# Nanobody design against a Bacillales GNAT family N-acetyltransferase

Target sequence: MQYYKIDKITKENFGNSFGNIYGIDQFIGETEYWNRGVGTLLVSSVVSFLYEHEKADKVIMDPQVRNLRALRCYEKCGFKKVKILPKHELHEGEYRDCWLIEHTRD

Starting nanobody, numbered sequentially along the chain: QVQLQESGGGLVQPGGSLRLSCAASGFTFSSYNMRWYRQAPGEEREFVAFIYLHDDYTNYADSVKGRFTISRDNGKNTLYLQMNSLKPEDTAVYFCVASRRFRGASWGQGTQVTVSS

Modelled complex:
Amino acid sequence: MQYYKIDKITKENFGNSFGNIYGIDQFIGETEYWNRGVGTLLVSSVVSFLYEHEKADKVIMDPQVRNLRALRCYEKCGFKKVKILPKHELHEGEYRDCWLIEHTRD
Amino acid sequence: QVQLQESGGGLVQPGGSLRLSCAASGFTFSSYNMRWYRQAPGEEREFVAFIYLHDDYTNYADSVKGRFTISRDNGKNTLYLQMNSLKPEDTAVYFCVASRRFRGASWGQGTQVTVSS
Repeated sequence: MQYYKIDKITKENFGNSFGNIYGIDQFIGETEYWNRGVGTLLVSSVVSFLYEHEKADKVIMDPQVRNLRALRCYEKCGFKKVKILPKHELHEGEYRDCWLIEHTRD
Repeated sequence: QVQLQESGGGLVQPGGSLRLSCAASGFTFSSYNMRWYRQAPGEEREFVAFIYLHDDYTNYADSVKGRFTISRDNGKNTLYLQMNSLKPEDTAVYFCVASRRFRGASWGQGTQVTVSS
């Protein structure tokens, strides 16, 4: 699981939010080898770190629409669905729709 | 490593047309969203046009809607900007910009477009 700061161009691309925004990627398959309860703890820990140490105002992710188990996990961590990003990711020769999801401190 | 090279800029009369190209290498072009930005002397870089990674989803700055058309050819790893009805205010260096998902953008070197009498 990696995190990164969202630059101005990327904010403009996704409907613009002001402030210090961070994104979190998960590598497909990383949580498949772990107990699924551990996934919730890992995600929550990264979000807390971004708020406390990187001074994030918002955290976003782009999970595939078909990844229902991951979406459920992220929603339990306080992420909310914002909008569909059609054909956002090329995966194994197929374009995949993704959710834009966000977590805010408030 | 993302490599982007713009071409097709030049001097043109008001009302004229130009077609910009951006050759891409070092990455899977079809997995990247593409944009054109421009920068006039003494100004900040401004958004011009956006195209999704393989589809007709496009978006334009209000100042260029109806005059500019962004397109891509994923088979040739090339991004295009057709610029019609050019005005003096379109004078700028035009940059090709590539990004994947929420990762930071990669920029080309730019090509100069000058619109003057």

All structures and binding outcomes here were predicted in silico, not measured.

## 1. S30L

For S30L, the predicted binding verdict was neutral. Ser30 in CDR1 had only grazed the target's Leu90 and Tyr95. The leucine mutant could not be placed reliably, so its contacts were unknown, and the parent sequence was kept.

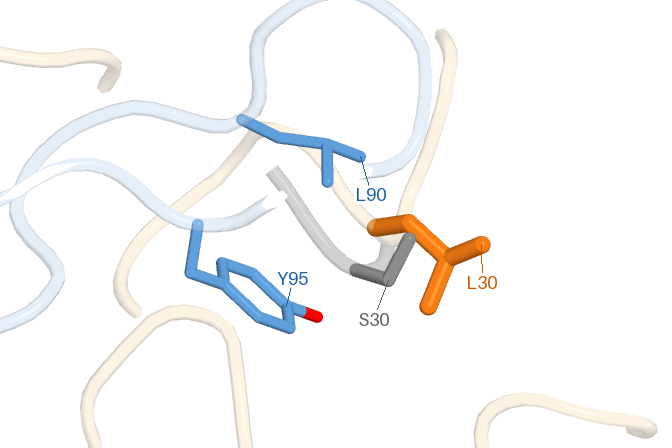
S30L near the target's Leu90 and Tyr95, with the old side chain gray, the new one orange and target residues blue. These views use one predicted model apiece and draw its polar contacts as dashes; the discussion ignores those that don't recur across predictions.

## 2. D55N

The binder carrying D55N matched the parent sequence in modelled binding. Neither aspartate nor asparagine made steady target contact from this CDR2 position, which may explain why removing the charge mattered little. Nearby Leu53 gained a backbone hydrogen bond to the target's Tyr95, but the change was not retained.

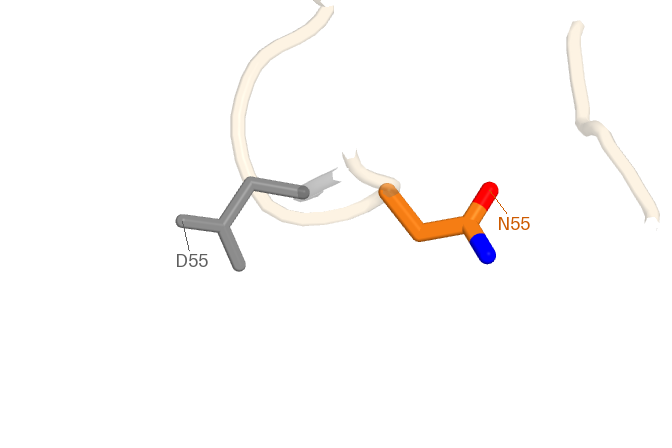
D55N, with the old binder laid onto the new pose and no target residue close enough to draw.

## 3. F102L

With F102L, predicted affinity increased. Phe102 in CDR3 had sat in a largely hydrophobic pocket lined by the target's Tyr4, Thr10, Phe14, Ile60, Met61 and Asp62. Leucine kept those contacts while giving up Ile6, Leu85, His88 and Leu100, and the binder's Arg101 now packed against Asp62. The smaller, still nonpolar side chain may have fitted more comfortably. This mutant became the parent sequence.

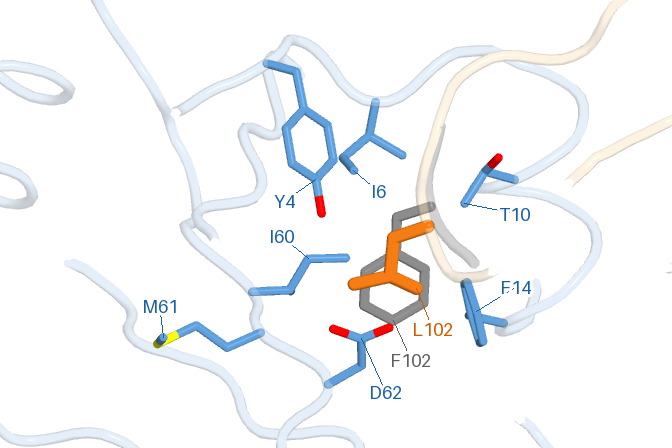
F102L among the target's Tyr4, Ile6, Thr10, Phe14, Ile60, Met61 and Asp62.

## 4. S31N

Looking at S31N, the computed verdict was neutral. Ser31 in CDR1 had rested against the target's Leu90, whereas asparagine only brushed it. That contact apparently contributed little, and serine stayed.

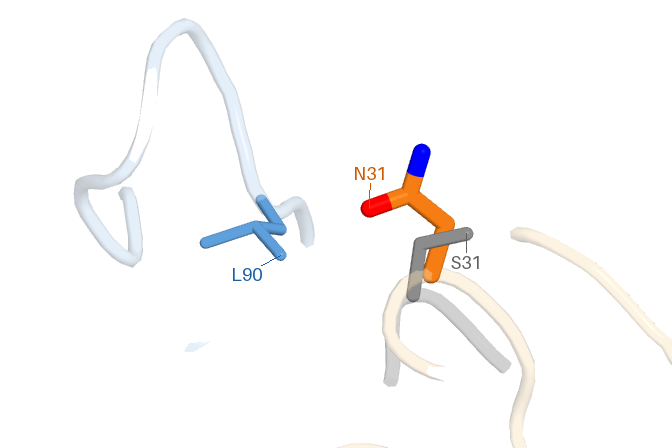
S31N beside the target's Leu90.

## 5. L53F

The L53F mutant underperformed the parent sequence in predicted binding and was dropped. Leu53 in CDR2 had packed against the target's His88, Glu89, Leu90 and Tyr95. A rigid aromatic ring may have been too bulky there, although the mutant gave no trustworthy pose to confirm this.

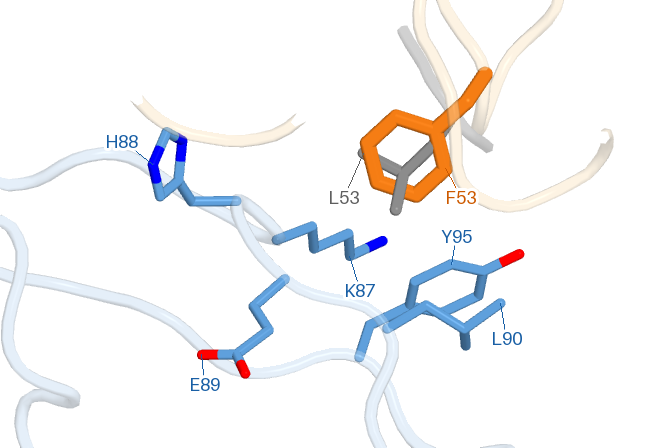
L53F with the target's Lys87, His88, Glu89, Leu90 and Tyr95.

## 6. L102G

With L102G, expected affinity fell sharply. Glycine removed the CDR3 side chain that had filled the target's pocket around Phe14 and Ile60, and no dependable pose emerged. Lost hydrophobic burial and a floppier loop were plausible causes. Leucine remained.

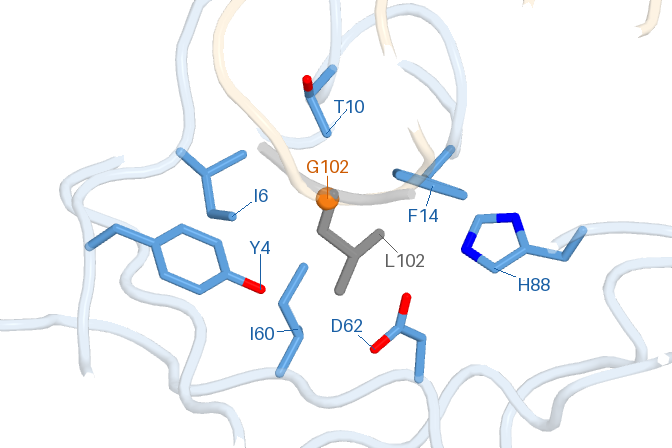
L102G laid onto the earlier design's pose, near target residues including Thr10, Phe14 and Ile60.

## 7. R101Y

The predicted verdict on R101Y was strongly unfavorable. Arg101 in CDR3 had formed salt bridges with the target's Asp25, Asp62 and Glu89 and lain against His88. The mutant's pose was uncertain, but neutral tyrosine cannot form salt bridges, so this acidic cluster probably needed the positive charge. Arginine was kept.

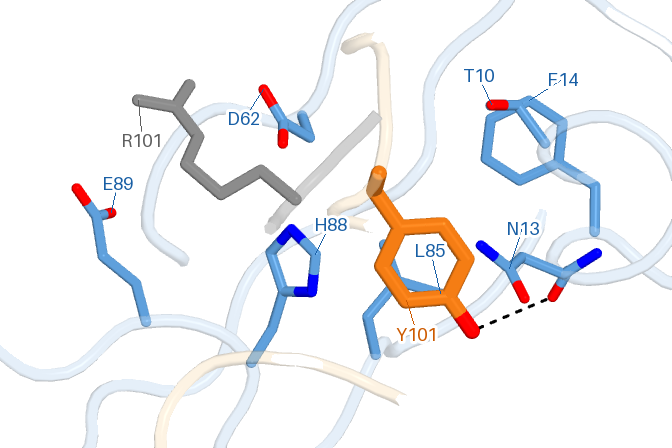
R101Y near target residues including Asp62, His88 and Glu89.

## 8. G104P

Carrying G104P, the binder far outperformed the parent sequence in modelled binding. Gly104 in CDR3 had made only glancing contact with the target's Asp7, whereas proline packed on Tyr4, in a target strand. Proline rings sit well against aromatics and restrict the backbone, so the change may also have held CDR3 in its binding shape. It was carried forward.

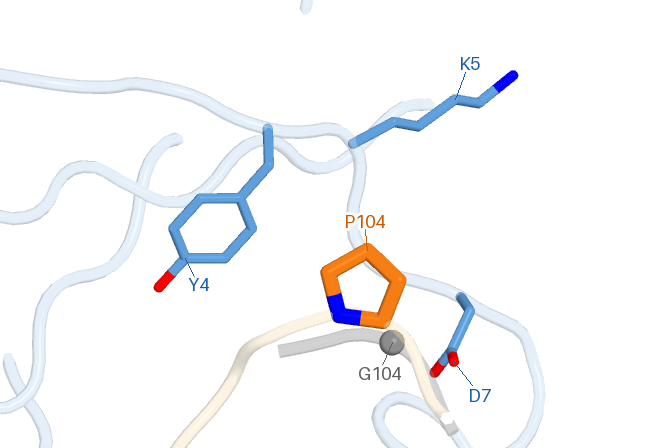
G104P beside the target's Tyr4, Lys5 and Asp7.

## 9. N33Y

With N33Y, computed affinity rose. Asn33 in CDR1 had had no stable partner on the target. Tyrosine reached Phe14 and His88, packing against both and hydrogen bonding to the histidine, while the binder's Ser30 gained a backbone hydrogen bond to the target's Tyr95. A long aromatic side chain with a polar tip seemed to suit this pair of rings, and it joined the parent sequence.

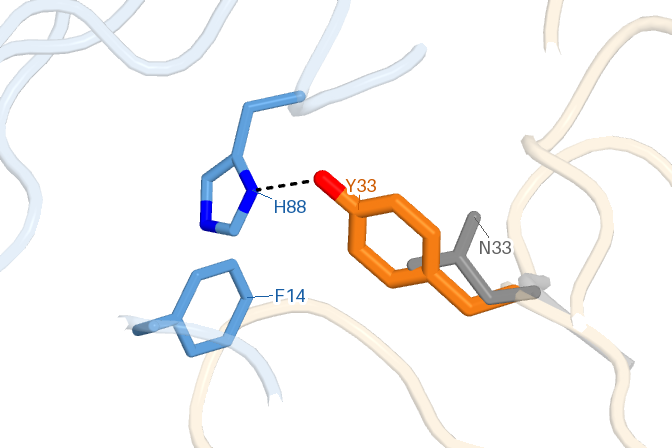
N33Y with the target's Phe14 and His88.

## 10. L53I

For L53I, the modelled verdict was unfavorable. In this parent sequence, Leu53 packed on the target's Glu89 and Tyr95. Isoleucine kept Tyr95 but traded Glu89 for His88, and the binder's Ser31 settled against the target's Leu90. These shifts did not clearly explain the loss. Since phenylalanine had also fared worse, leucine's particular shape probably mattered, and it stayed.

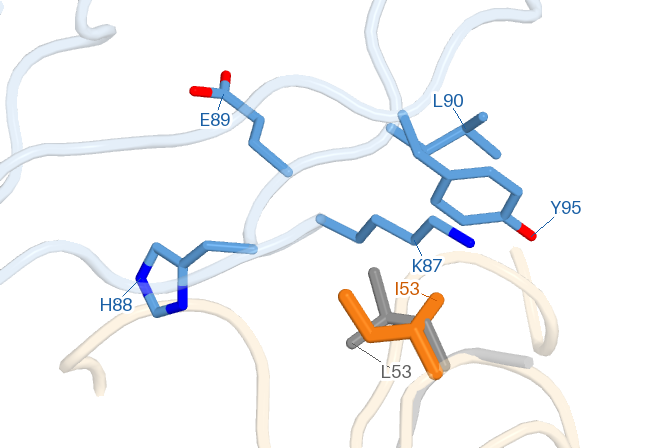
L53I with the target's Lys87, His88, Glu89, Leu90 and Tyr95.

## 11. L102F

The L102F reversion underperformed the parent sequence in predicted binding. Phenylalanine lost the target's Thr10 but spread to Ile6, Gly23, Ile24 and Asp25. Elsewhere, the binder's Tyr33 moved from Phe14 to Asn13, Arg101 stopped packing on Glu89, and Arg103 lost its hydrogen bond to Gln2.

A new salt bridge from the binder's Arg35 to Glu12, and packing of its Val97 on Ile9, evidently did not compensate. The larger ring may have pushed its neighbors out of position, so leucine was retained.

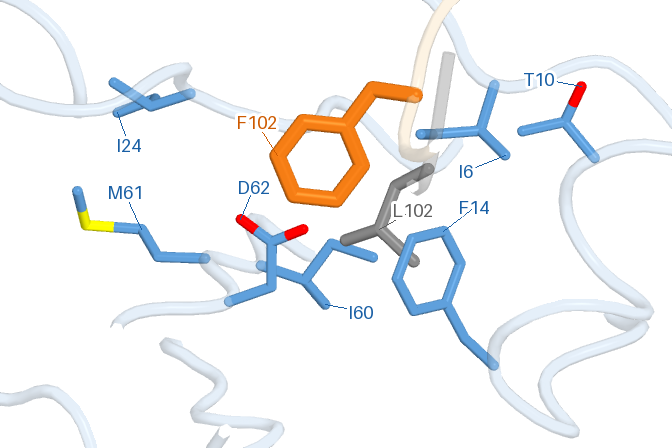
L102F among target residues including Ile6, Thr10, Phe14, Ile24 and Ile60.

## 12. S31F

With S31F, predicted affinity dropped steeply. Phenylalanine packed on the target's Leu90, which Ser31 had scarcely reached in this parent sequence. However, the binder's Tyr33 lost both its packing and its hydrogen bond with His88, and Ser30 lost its backbone bond to Tyr95. The bulky ring probably displaced CDR1, costing more than it added, and was discarded.

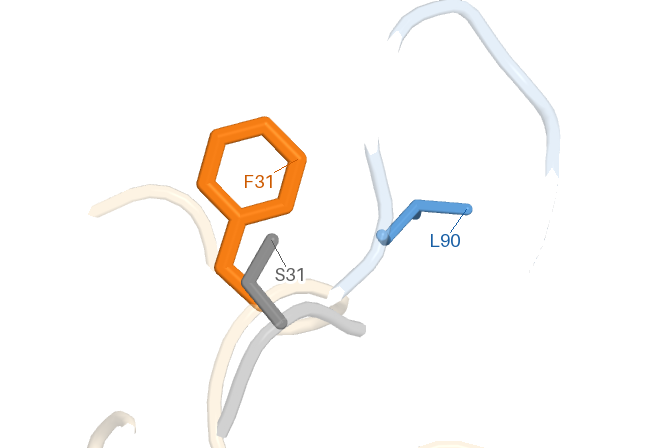
S31F beside the target's Leu90.

## 13. R103Y

Looking at R103Y, the computed verdict was neutral. Arg103 in CDR3 had hydrogen bonded to the target's Gln2, packed on Tyr4 and formed a salt bridge with Asp25. Tyrosine kept Tyr4 and met Asp25 through packing and a hydrogen bond, though the Gln2 bond and Pro104's contact with Tyr4 disappeared. Charge thus seemed less important here than at position 101. The parent sequence was unchanged.

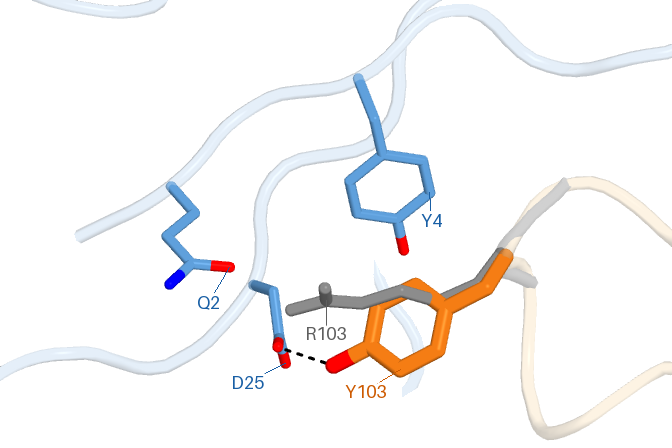
R103Y with the target's Gln2, Tyr4 and Asp25.

## 14. Y52R + S99Q

The binder carrying Y52R + S99Q outperformed the parent sequence in predicted binding and replaced it. In CDR2, Tyr52 had skimmed the target's Pro86, and arginine touched Pro86 and Lys87 just as lightly. In CDR3, Ser99 had lacked a steady contact, while the longer glutamine hydrogen bonded to Thr10 in a target helix.

The binder's Leu102 exchanged Tyr4 and Met61 for His88, and Ser30 lost its backbone bond to Tyr95. The Thr10 bond was a plausible contributor, but neither change was tested alone, so the gain belonged to the pair.

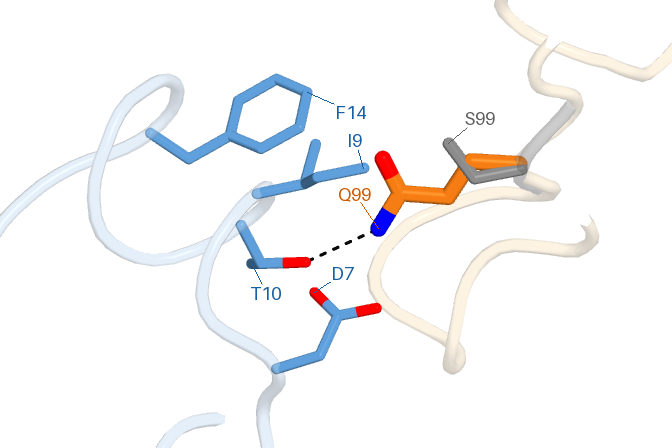
S99Q near the target's Asp7, Ile9, Thr10 and Phe14.

## 15. S31Q

With S31Q, expected affinity stayed about the same. Glutamine packed on the target's Leu90 where serine had only grazed it, but the closer contact brought no clear benefit. Position 31 appeared to tolerate polar amides better than a bulky ring. Serine was kept.

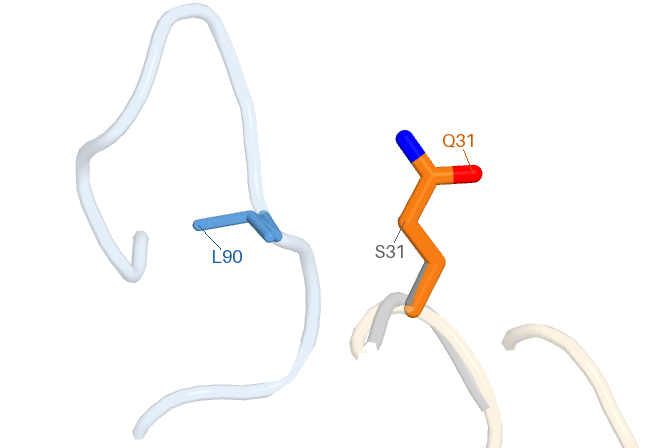
S31Q beside the target's Leu90.

## 16. R35E + R103G

The predicted verdict on R35E + R103G was strongly unfavorable, and the pair was dropped. Arg35 in CDR1 had packed on the target's Ile9, while Arg103 in CDR3 had lain against Tyr4 and paired with Asp25. Glutamate may have been repelled by the target's Glu12, and glycine left no side chain for Tyr4 or Asp25. Without a reliable pose or separate mutants, the loss could not be assigned to either change.

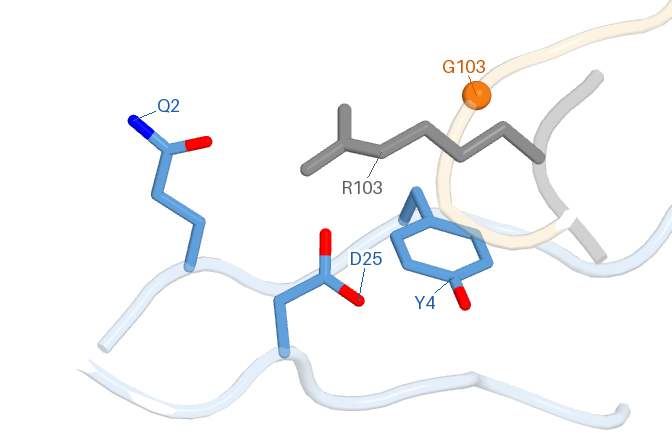
R103G laid onto the earlier design's pose, with the target's Gln2, Tyr4 and Asp25.

## Final design

The best design was mutant 14, carrying N33Y + Y52R + S99Q + F102L + G104P. It was predicted to bind far better than the starting nanobody, with a confidently modelled interface.

Final sequence: QVQLQESGGGLVQPGGSLRLSCAASGFTFSSYYMRWYRQAPGEEREFVAFIRLHDDYTNYADSVKGRFTISRDNGKNTLYLQMNSLKPEDTAVYFCVAQRRLRPASWGQGTQVTVSS

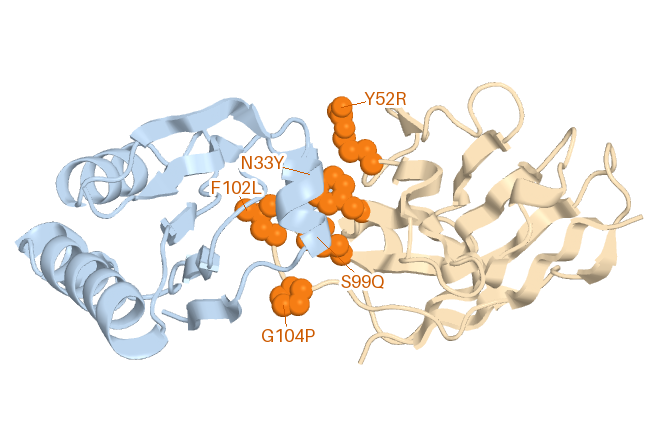
The final complex, with the target pale blue, the binder pale orange and side chains that differ from the start as orange spheres.

## What the predictions favored

CDR3 carried the core of the modelled interface. The predictions favored a medium-sized hydrophobic side chain, leucine, at binder position 102 for the target's Phe14 and Ile60 pocket, arginine at 101 for the acidic patch around Asp25 and Asp62, and proline at 104 against Tyr4. Position 103 accepted arginine or tyrosine, both able to pack on Tyr4 and bond to Asp25.

Outside CDR3, the favored binder residues were Tyr33, bridging the target's Phe14 and His88, and Leu53, against Glu89 and Tyr95. Gln99, bonded to Thr10, was supported only together with Arg52. The binder's Arg35, Tyr37 and Trp107 covered the target's Ile9, while Glu44, Asp56 and Arg100 formed salt bridges with Lys8, Lys87 and Glu89, respectively, though none of these was tested alone.

The predictions disfavored phenylalanine at binder positions 31, 53 and 102, isoleucine at 53, glycine at 102, tyrosine at 101, and the R35E + R103G pair. The changes tried at 30 and 55, and amides at 31, offered no clear gain. Overall, a fitting shape and charge appeared to count for more than touching more of the target.